# Mutating an antibody Fv against a Streptomyces O-methyltransferase

The target, an O-methyltransferase from an unclassified Streptomyces, possibly one domain of it: MSISGTDAYAKELHLPPLVERALAAARAHGFPYSCRPEQGRLLHALAGGAETLIGETGTGCGVGLAWLAEGARAGVRLVSVERDPQRARVAAEVFADRPEVEVLCGDWRRIEERGPYDLLVLDGGGTAKTEDDSPPIRPGSSPRPAAS

The starting antibody Fv: VH: DVQLQESGPSLVKPSQTLSLTCSVTGDSISSGSWSWIRKFPGNRLEYMGYVMDLEKTQYNPSLKSRISITRDTSKNQYYLDLNSVTTEDTATYYCANNNYDYWGQGTLVTVSA VL: DIVLTQSPATLSVTPGNSVSLSCRASQSVLRFLHWYQQKSHESPRLLIKYATTRESGIPSRFRGRGRGTRFRLSINSVETEDFGMYFCQQELDFPQTFGGGTKLEIK

Predicted structure:
Amino acid sequence: MSISGTDAYAKELHLPPLVERALAAARAHGFPYSCRPEQGRLLHALAGGAETLIGETGTGCGVGLAWLAEGARAGVRLVSVERDPQRARVAAEVFADRPEVEVLCGDWRRIEERGPYDLLVLDGGGTAKTEDDSPPIRPGSSPRPAAS
Amino acid sequence: DVQLQESGPSLVKPSQTLSLTCSVTGDSISSGSWSWIRKFPGNRLEYMGYVMDLEKTQYNPSLKSRISITRDTSKNQYYLDLNSVTTEDTATYYCANNNYDYWGQGTLVTVSA
Amino acid sequence: DIVLTQSPATLSVTPGNSVSLSCRASQSVLRFLHWYQQKSHESPRLLIKYATTRESGIPSRFRGRGRGTRFRLSINSVETEDFGMYFCQQELDFPQTFGGGTKLEIK
């Protein structure tokens, strides 16, 4: 039986405060596709290596972005893109007190409006449209391997 | 425009199950979350829970052992079952969409012997 | 659960005057605070979401403000159709909770 990403947190203890906030918002707004805790811990660790700028596509309600923001060094900026306007608004409100975090609403290609990235997280295109394939990997981008 | 409408009995006896239907037109319930909210005498509103994609549900803990919310996407309807009701469950019951910009008109359910 | 306290419970106003309704949260809800109007025998109508954003079709005389634990809904130059109940709702932490309401009535 498969468990949604948001539900995978049901038994998690000792979550960072910003992750808890994003999770609460995801649950309240009925968004089940948050990044799983094991992927979140990986993102948190990787964020610590970035010196300047972190990017993410597929923000959702902000759980993955919260892991990245908690792991990032002081002074590092974060940009995330979410195509659904309502989820983008939810995520923006989760991070309203974090000026280093910017949530863009639109096509994942809007991530190109910023950069270059020290770390770029691709969420597999979030909500698939008509394509059943993975999102394209762009030449010159700094993609990271997809996590489960 | 999206429209929601509650239907079901207006009178239920204590210890029975209260069962309501929300019929939705103008949007598909197959995506997003779909909610039940009730208003007690005295104007207190209580969020009861939602059902969404893959039949996932989230219920108010105060109701967790008694509540079930289900859906039938082929009829574009979703349902509330509240078990073991008491007179304290007397309320106006509303269905509402994910953003709460569309509500049903509400149905008063009285629980009495 | 996050408790929302609305005040005053009843507000009497002469049409044409302006009013301000208060909602206080027991803990921060950031800007995840929404306002509803409910007239007699009607369902709730969403007025403002995320503390400040008016819904489509809501007159500009309705203005929301606040963040964190303290929020206000202002109605400039109250019109006769504005009388009724007003509720705040938080949507940061499940379960979503509502305030007890403010009744706006003609003076």

The site included helical residues around Arg21–His29 and Gln86–Val94, the Gly30–Tyr33 loop, and Ser4 and Asp7 near the N-terminus. Antibody residues carry H: for the heavy chain or L: for the light chain, numbered sequentially along each; unprefixed residues belong to the target.

All structures and binding outcomes here were predicted by computer, not measured. Each variant was compared with its parent, the best design up to that point.

## L:Leu30→Met

In CDR-L1, L:Leu30 lay against Arg21. The predicted effect of methionine was strongly negative. No reliable binding pose emerged, leaving it unclear why so conservative a mutation cost so much.

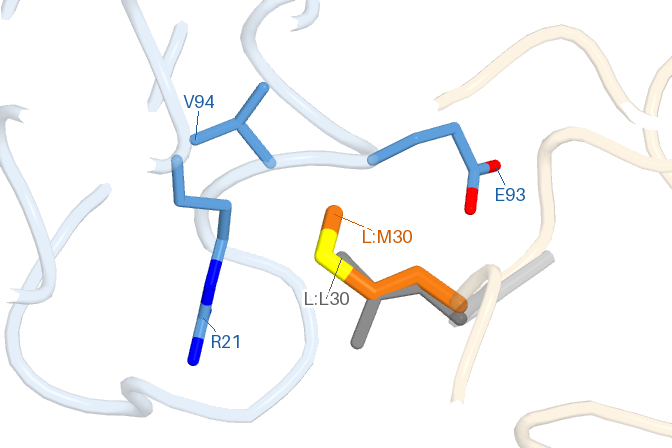
L:Leu30→Met overlaid on the parent's pose near Arg21, Glu93 and Val94, with the old side chain gray, the new one orange and target residues blue. Each close-up shows one of several predicted models, with close polar atoms joined by dashes; only those that persist from model to model count as bonds in the text.

## H:Leu54→Asn

H:Leu54, in CDR-H2, only grazed Tyr33. Asparagine was computed to be highly unfavorable. The complex could not be modelled with confidence, and the original slight contact offered little explanation.

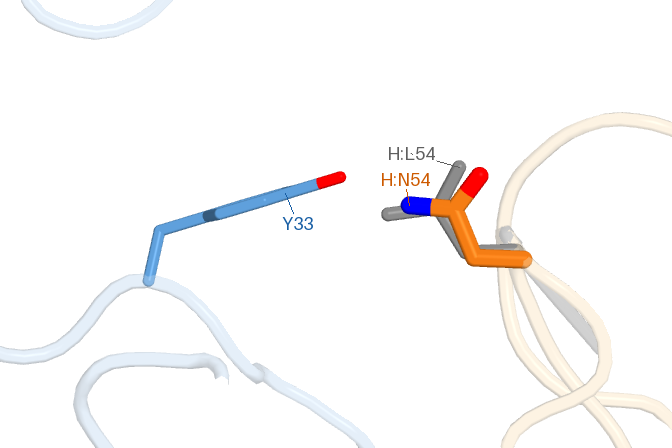
H:Leu54→Asn overlaid on the parent's pose beside Tyr33.

## H:Tyr50→Trp

H:Tyr50 of CDR-H2 hydrogen-bonded to the Arg27 backbone and rested on Gly30. Tryptophan had a large negative predicted effect and gave no dependable pose. Its larger ring, lacking the hydroxyl, may have been unable to reproduce that close backbone contact.

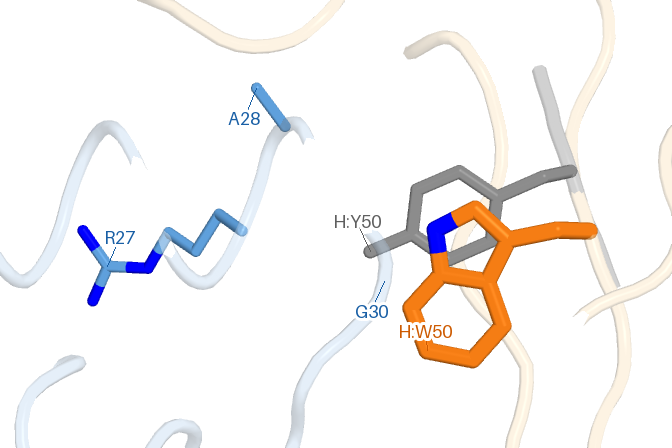
H:Tyr50→Trp with Arg27, Ala28 and Gly30.

## L:Leu92→Arg

In CDR-L3, L:Leu92 brushed Arg21, Ala24, Ala25 and Ala28. The arginine variant was computed to be very unfavorable, and its placement was uncertain. A long cation plausibly suited neither the alanine surface nor the like charge of Arg21.

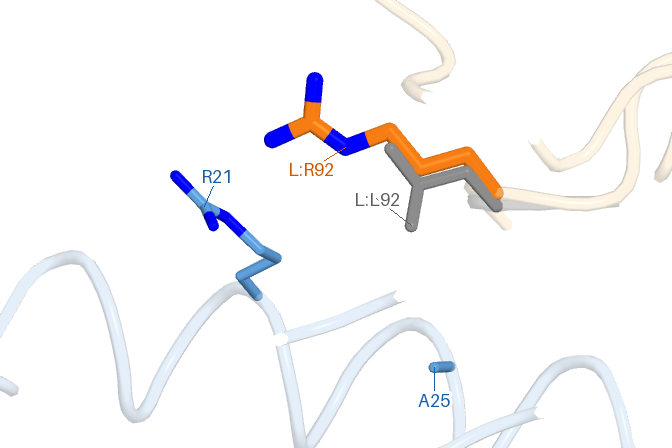
L:Leu92→Arg overlaid on the parent's pose near Arg21 and Ala25.

## H:Asn99→Leu

H:Asn99, in CDR-H3, made a hydrogen bond to Gln86. With leucine, the predicted effect was sharply negative. No convincing pose remained, perhaps because a hydrocarbon side chain could not partner the glutamine amide.

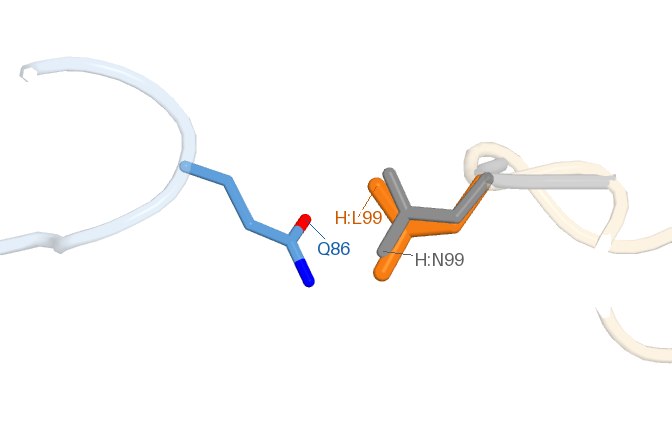
H:Asn99→Leu overlaid on the parent's pose beside Gln86.

## H:Lys56→Asp

H:Lys56 of CDR-H2 formed a salt bridge with Asp7. Reversing its charge was computed to be strongly unfavorable. The model found no trustworthy pose; attraction to Asp7 had probably become repulsion. The starting design was still the parent.

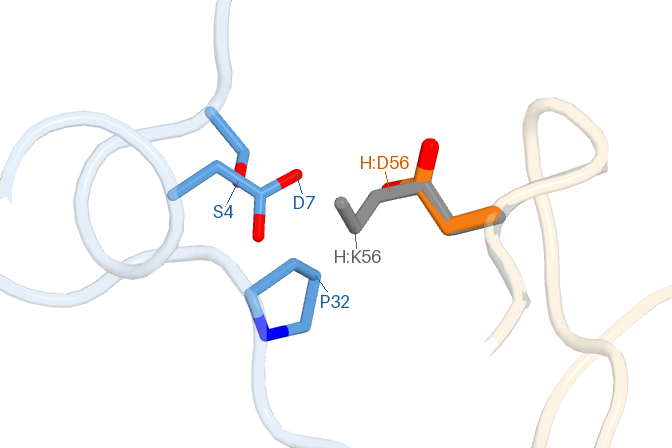
H:Lys56→Asp overlaid on the parent's pose near Ser4, Asp7 and Pro32.

## L:Phe94→Leu

L:Phe94, in CDR-L3, sat against Ala28. The predicted effect of leucine was positive, and this variant became the parent. Leucine contacted both Arg27 and Ala28, while H:Asp53 gained a hydrogen bond to Tyr33 and H:Asn99 packed against Gln86. The smaller side chain may have let the whole Fv settle more closely.

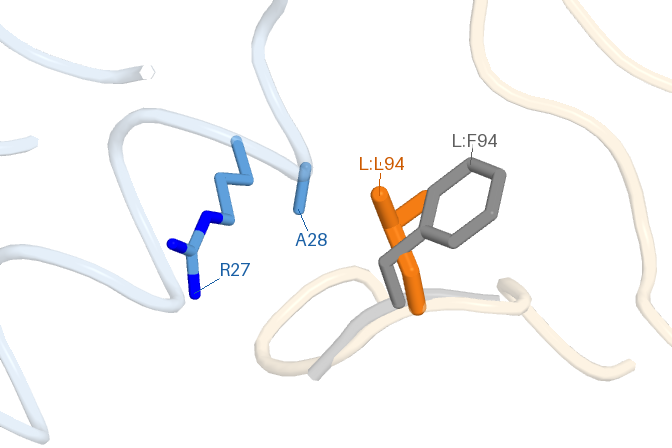
L:Phe94→Leu with Arg27 and Ala28.

## L:Glu91→Met

L:Glu91 of CDR-L3 both pressed against His29 and hydrogen-bonded to it. Methionine was computed to be favorable and was carried forward. It kept the packing without the hydrogen bond, suggesting that the bond had not repaid the cost of shielding a carboxylate from water.

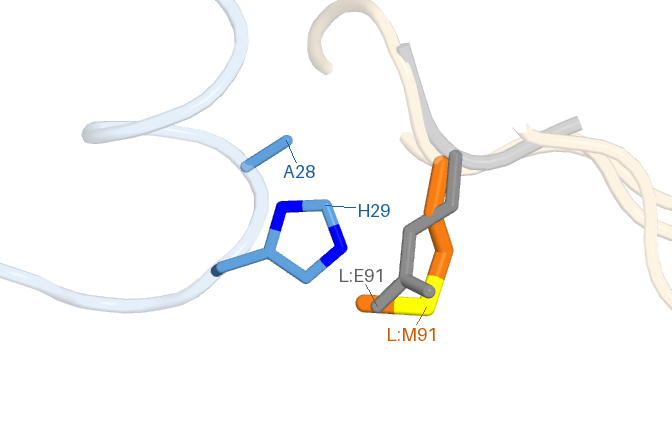
L:Glu91→Met with Ala28 and His29.

## L:Leu30→Trp

L:Leu30 still leaned on Arg21 in the new parent. Tryptophan had an essentially neutral predicted effect and was not kept. It reached Asp97 as well as Arg21, but neighboring L:Arg31 lost a salt bridge it had by then formed with Glu93. Gain and loss may have cancelled.

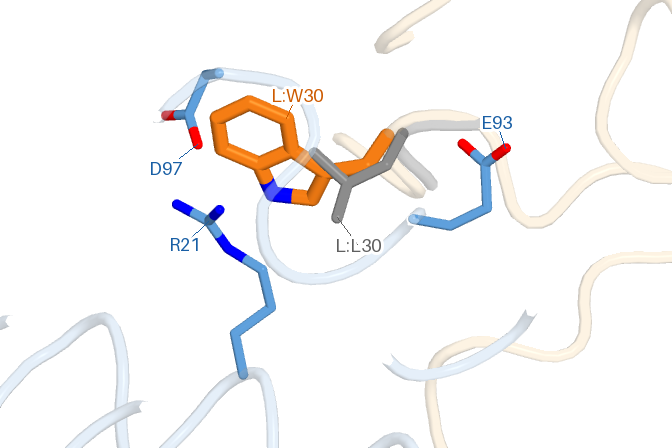
L:Leu30→Trp with Arg21, Glu93 and Asp97.

## L:Phe32→Tyr

L:Phe32, in CDR-L1, nestled among His29, Val90, Glu93 and Val94. Adding a hydroxyl was computed to be unfavorable. Tyrosine touched Ala25 and hydrogen-bonded to the backbone at Val90 and Val94, but no longer packed on Val94. The new bonds apparently did not make up for putting a polar group into a largely hydrophobic patch.

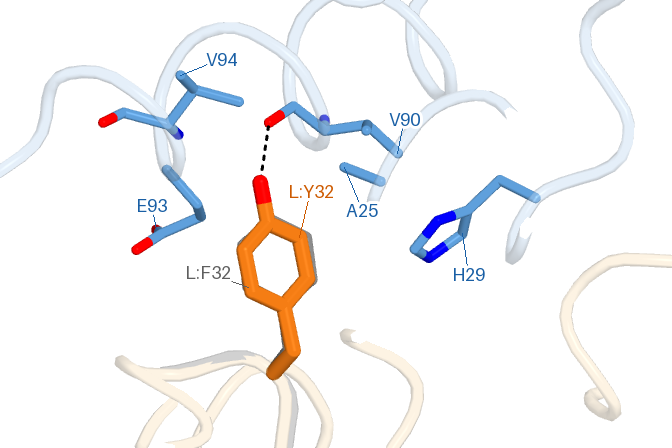
L:Phe32→Tyr with Ala25, His29, Val90, Glu93 and Val94.

## H:Leu54→Tyr

H:Leu54 had only its glancing contact with Tyr33. For tyrosine, the predicted effect was negative. The new ring did pack against Tyr33, so the contacts did not account for the decline.

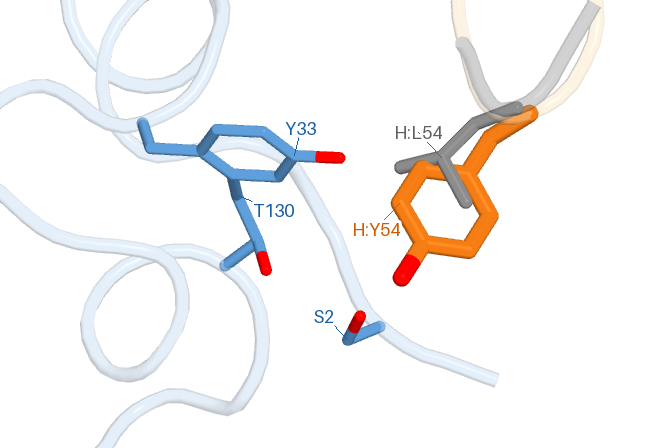
H:Leu54→Tyr with Ser2, Tyr33 and Thr130.

## H:Lys56→Leu

In this parent, H:Lys56 lay along Ser4 and Asp7 and retained its salt bridge to the latter. Leucine was computed to be unfavorable. It merely skimmed Ser2, Ser4, Asp7 and Pro32. Together with the aspartate variant, this suggested that positive charge mattered here: removing it hurt, and reversing it on the earlier parent had hurt more.

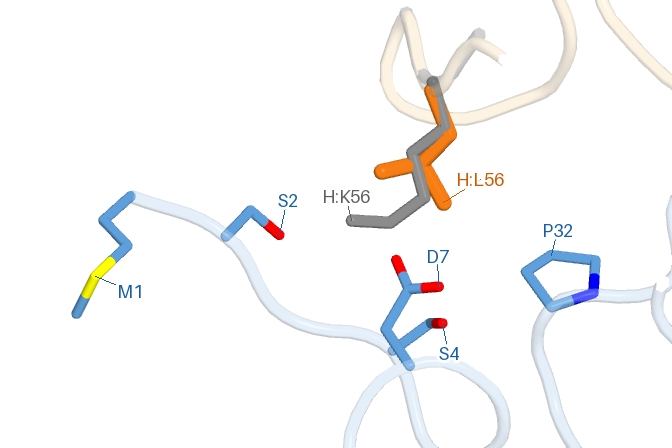
H:Lys56→Leu with Met1, Ser2, Ser4, Asp7 and Pro32.

## L:Arg31→Gln

L:Arg31 of CDR-L1 packed against Glu93 and paired with its charge. Glutamine had a negative predicted effect. Shorter and neutral, it hardly reached Glu93, and the lost salt bridge was the likely cause.

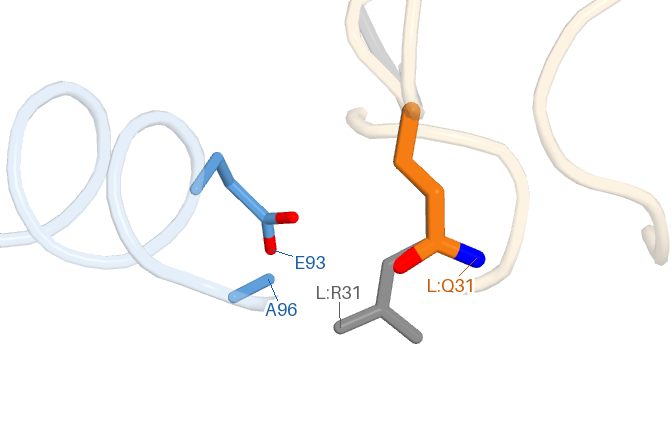
L:Arg31→Gln with Glu93 and Ala96.

## L:Phe32→Leu

The ring of L:Phe32 spanned His29, Val90, Glu93 and Val94. Replacing it with leucine was computed to be unfavorable. Only the His29 and Glu93 contacts survived, and L:Tyr50 traded its packing on Glu93 for Val90. Leucine was probably too small to cover both valines.

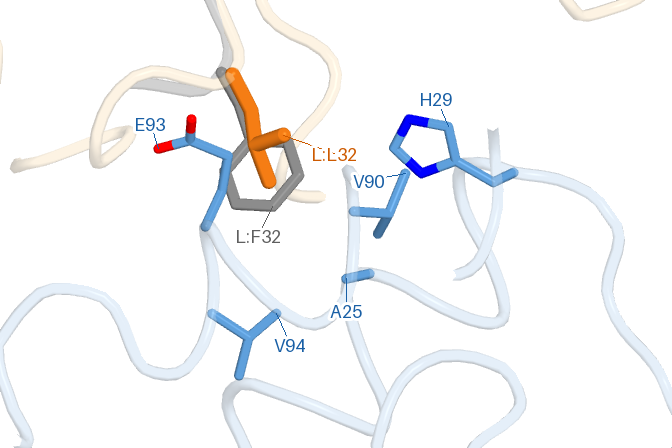
L:Phe32→Leu with Ala25, His29, Val90, Glu93 and Val94.

## H:Asn98→Pro and L:Met91→Gln

H:Asn98, in CDR-H3, lightly touched His29, Gly30 and Gln86, while L:Met91 rested on His29. The pair's predicted effect was positive, and both mutations entered the parent. H:Pro98 made no persistent target contact, and L:Gln91 kept the His29 packing. Proline may have stiffened the loop, or glutamine may have offered polarity without charge, but neither was tested alone.

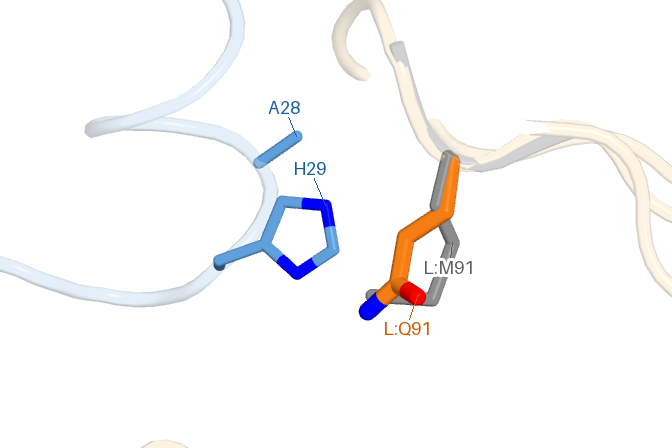
L:Met91→Gln with Ala28 and His29.

## L:Leu94→Tyr

L:Leu94 fitted against Arg27 and Ala28. Tyrosine was computed to be highly unfavorable and held no stable contact with the target. Although L:Gln91 gained a hydrogen bond to the Ala28 backbone, H:Asp53 lost its packing on Tyr33 and H:Asn99 its packing on Gln86. As with the original phenylalanine, an aromatic ring here may have kept the heavy chain from seating fully.

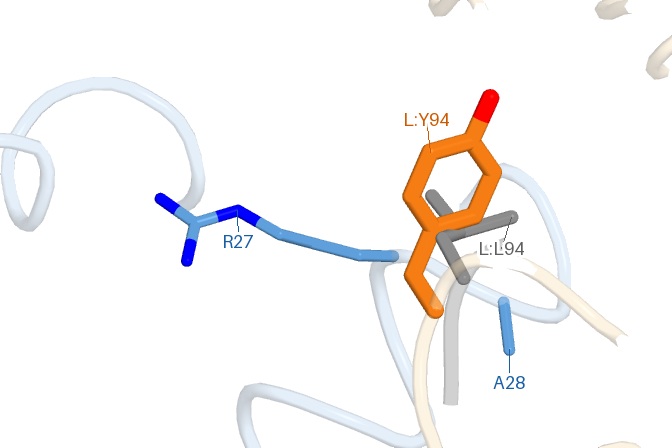
L:Leu94→Tyr with Arg27 and Ala28.

## H:Asp53→Met and L:Leu30→Lys

H:Asp53 of CDR-H2 contacted Pro32 and Tyr33 and hydrogen-bonded to the tyrosine; L:Leu30 lay on Arg21. The combined predicted effect was strongly negative, with no credible pose. Losing the hydrogen bond, placing a cation beside Arg21, or both could have been responsible.

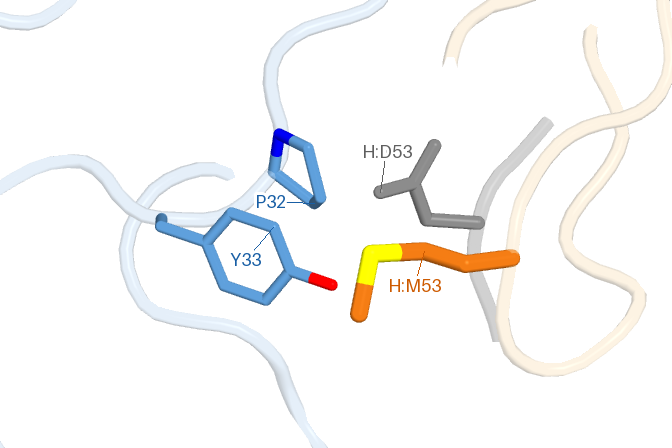
H:Asp53→Met overlaid on the parent's pose near Pro32 and Tyr33.

## The final design

The best design overall: VH: DVQLQESGPSLVKPSQTLSLTCSVTGDSISSGSWSWIRKFPGNRLEYMGYVMDLEKTQYNPSLKSRISITRDTSKNQYYLDLNSVTTEDTATYYCANPNYDYWGQGTLVTVSA VL: DIVLTQSPATLSVTPGNSVSLSCRASQSVLRFLHWYQQKSHESPRLLIKYATTRESGIPSRFRGRGRGTRFRLSINSVETEDFGMYFCQQQLDLPQTFGGGTKLEIK

It differed from the start by H:Asn98→Pro, L:Glu91→Gln (by way of methionine) and L:Phe94→Leu. Its interface was modelled with confidence, and its predicted binding was far better than that of the starting Fv.

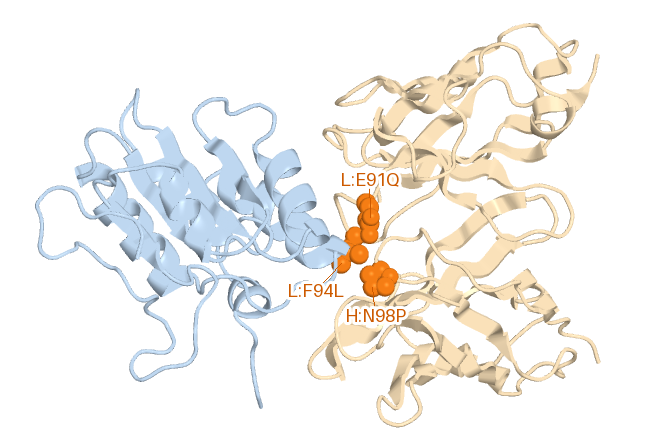
The final complex, with the target pale blue, the Fv pale orange and the side chains that differ from the start as orange spheres.

## What the predictions favored for this target

On the light chain, the predictions favored phenylalanine at L:32, covering Ala25, His29, Val90, Glu93 and Val94; both a hydroxylated ring and a smaller side chain did worse. They preferred leucine to aromatics at L:94, against Arg27 and Ala28, and an uncharged residue to glutamate at L:91, against His29. Proline at H:98 was supported only together with L:Gln91.

Positive side chains were favored opposite two target acids: H:Lys56 at Asp7 and L:Arg31 at Glu93. So were the polar partners H:Tyr50 at the Arg27 backbone and H:Asn99 at Gln86. H:Asp53 at Tyr33 was changed only within a pair, so its role was less certain. The contacts of H:Met52 with Gly30 and Pro32, L:Tyr50 with Arg89 and Glu93, L:Thr53 with Arg89, and L:Gln96 with the Ala28 backbone persisted but went untested.

The predictions argued against arginine at L:92, methionine at L:30, and asparagine or tyrosine at H:54. Leucine served at all three, with tryptophan also tolerated at L:30. Extra contacts alone were a poor guide, since new hydrogen bonds at L:32 and new packing at H:54 both came with weaker predicted binding.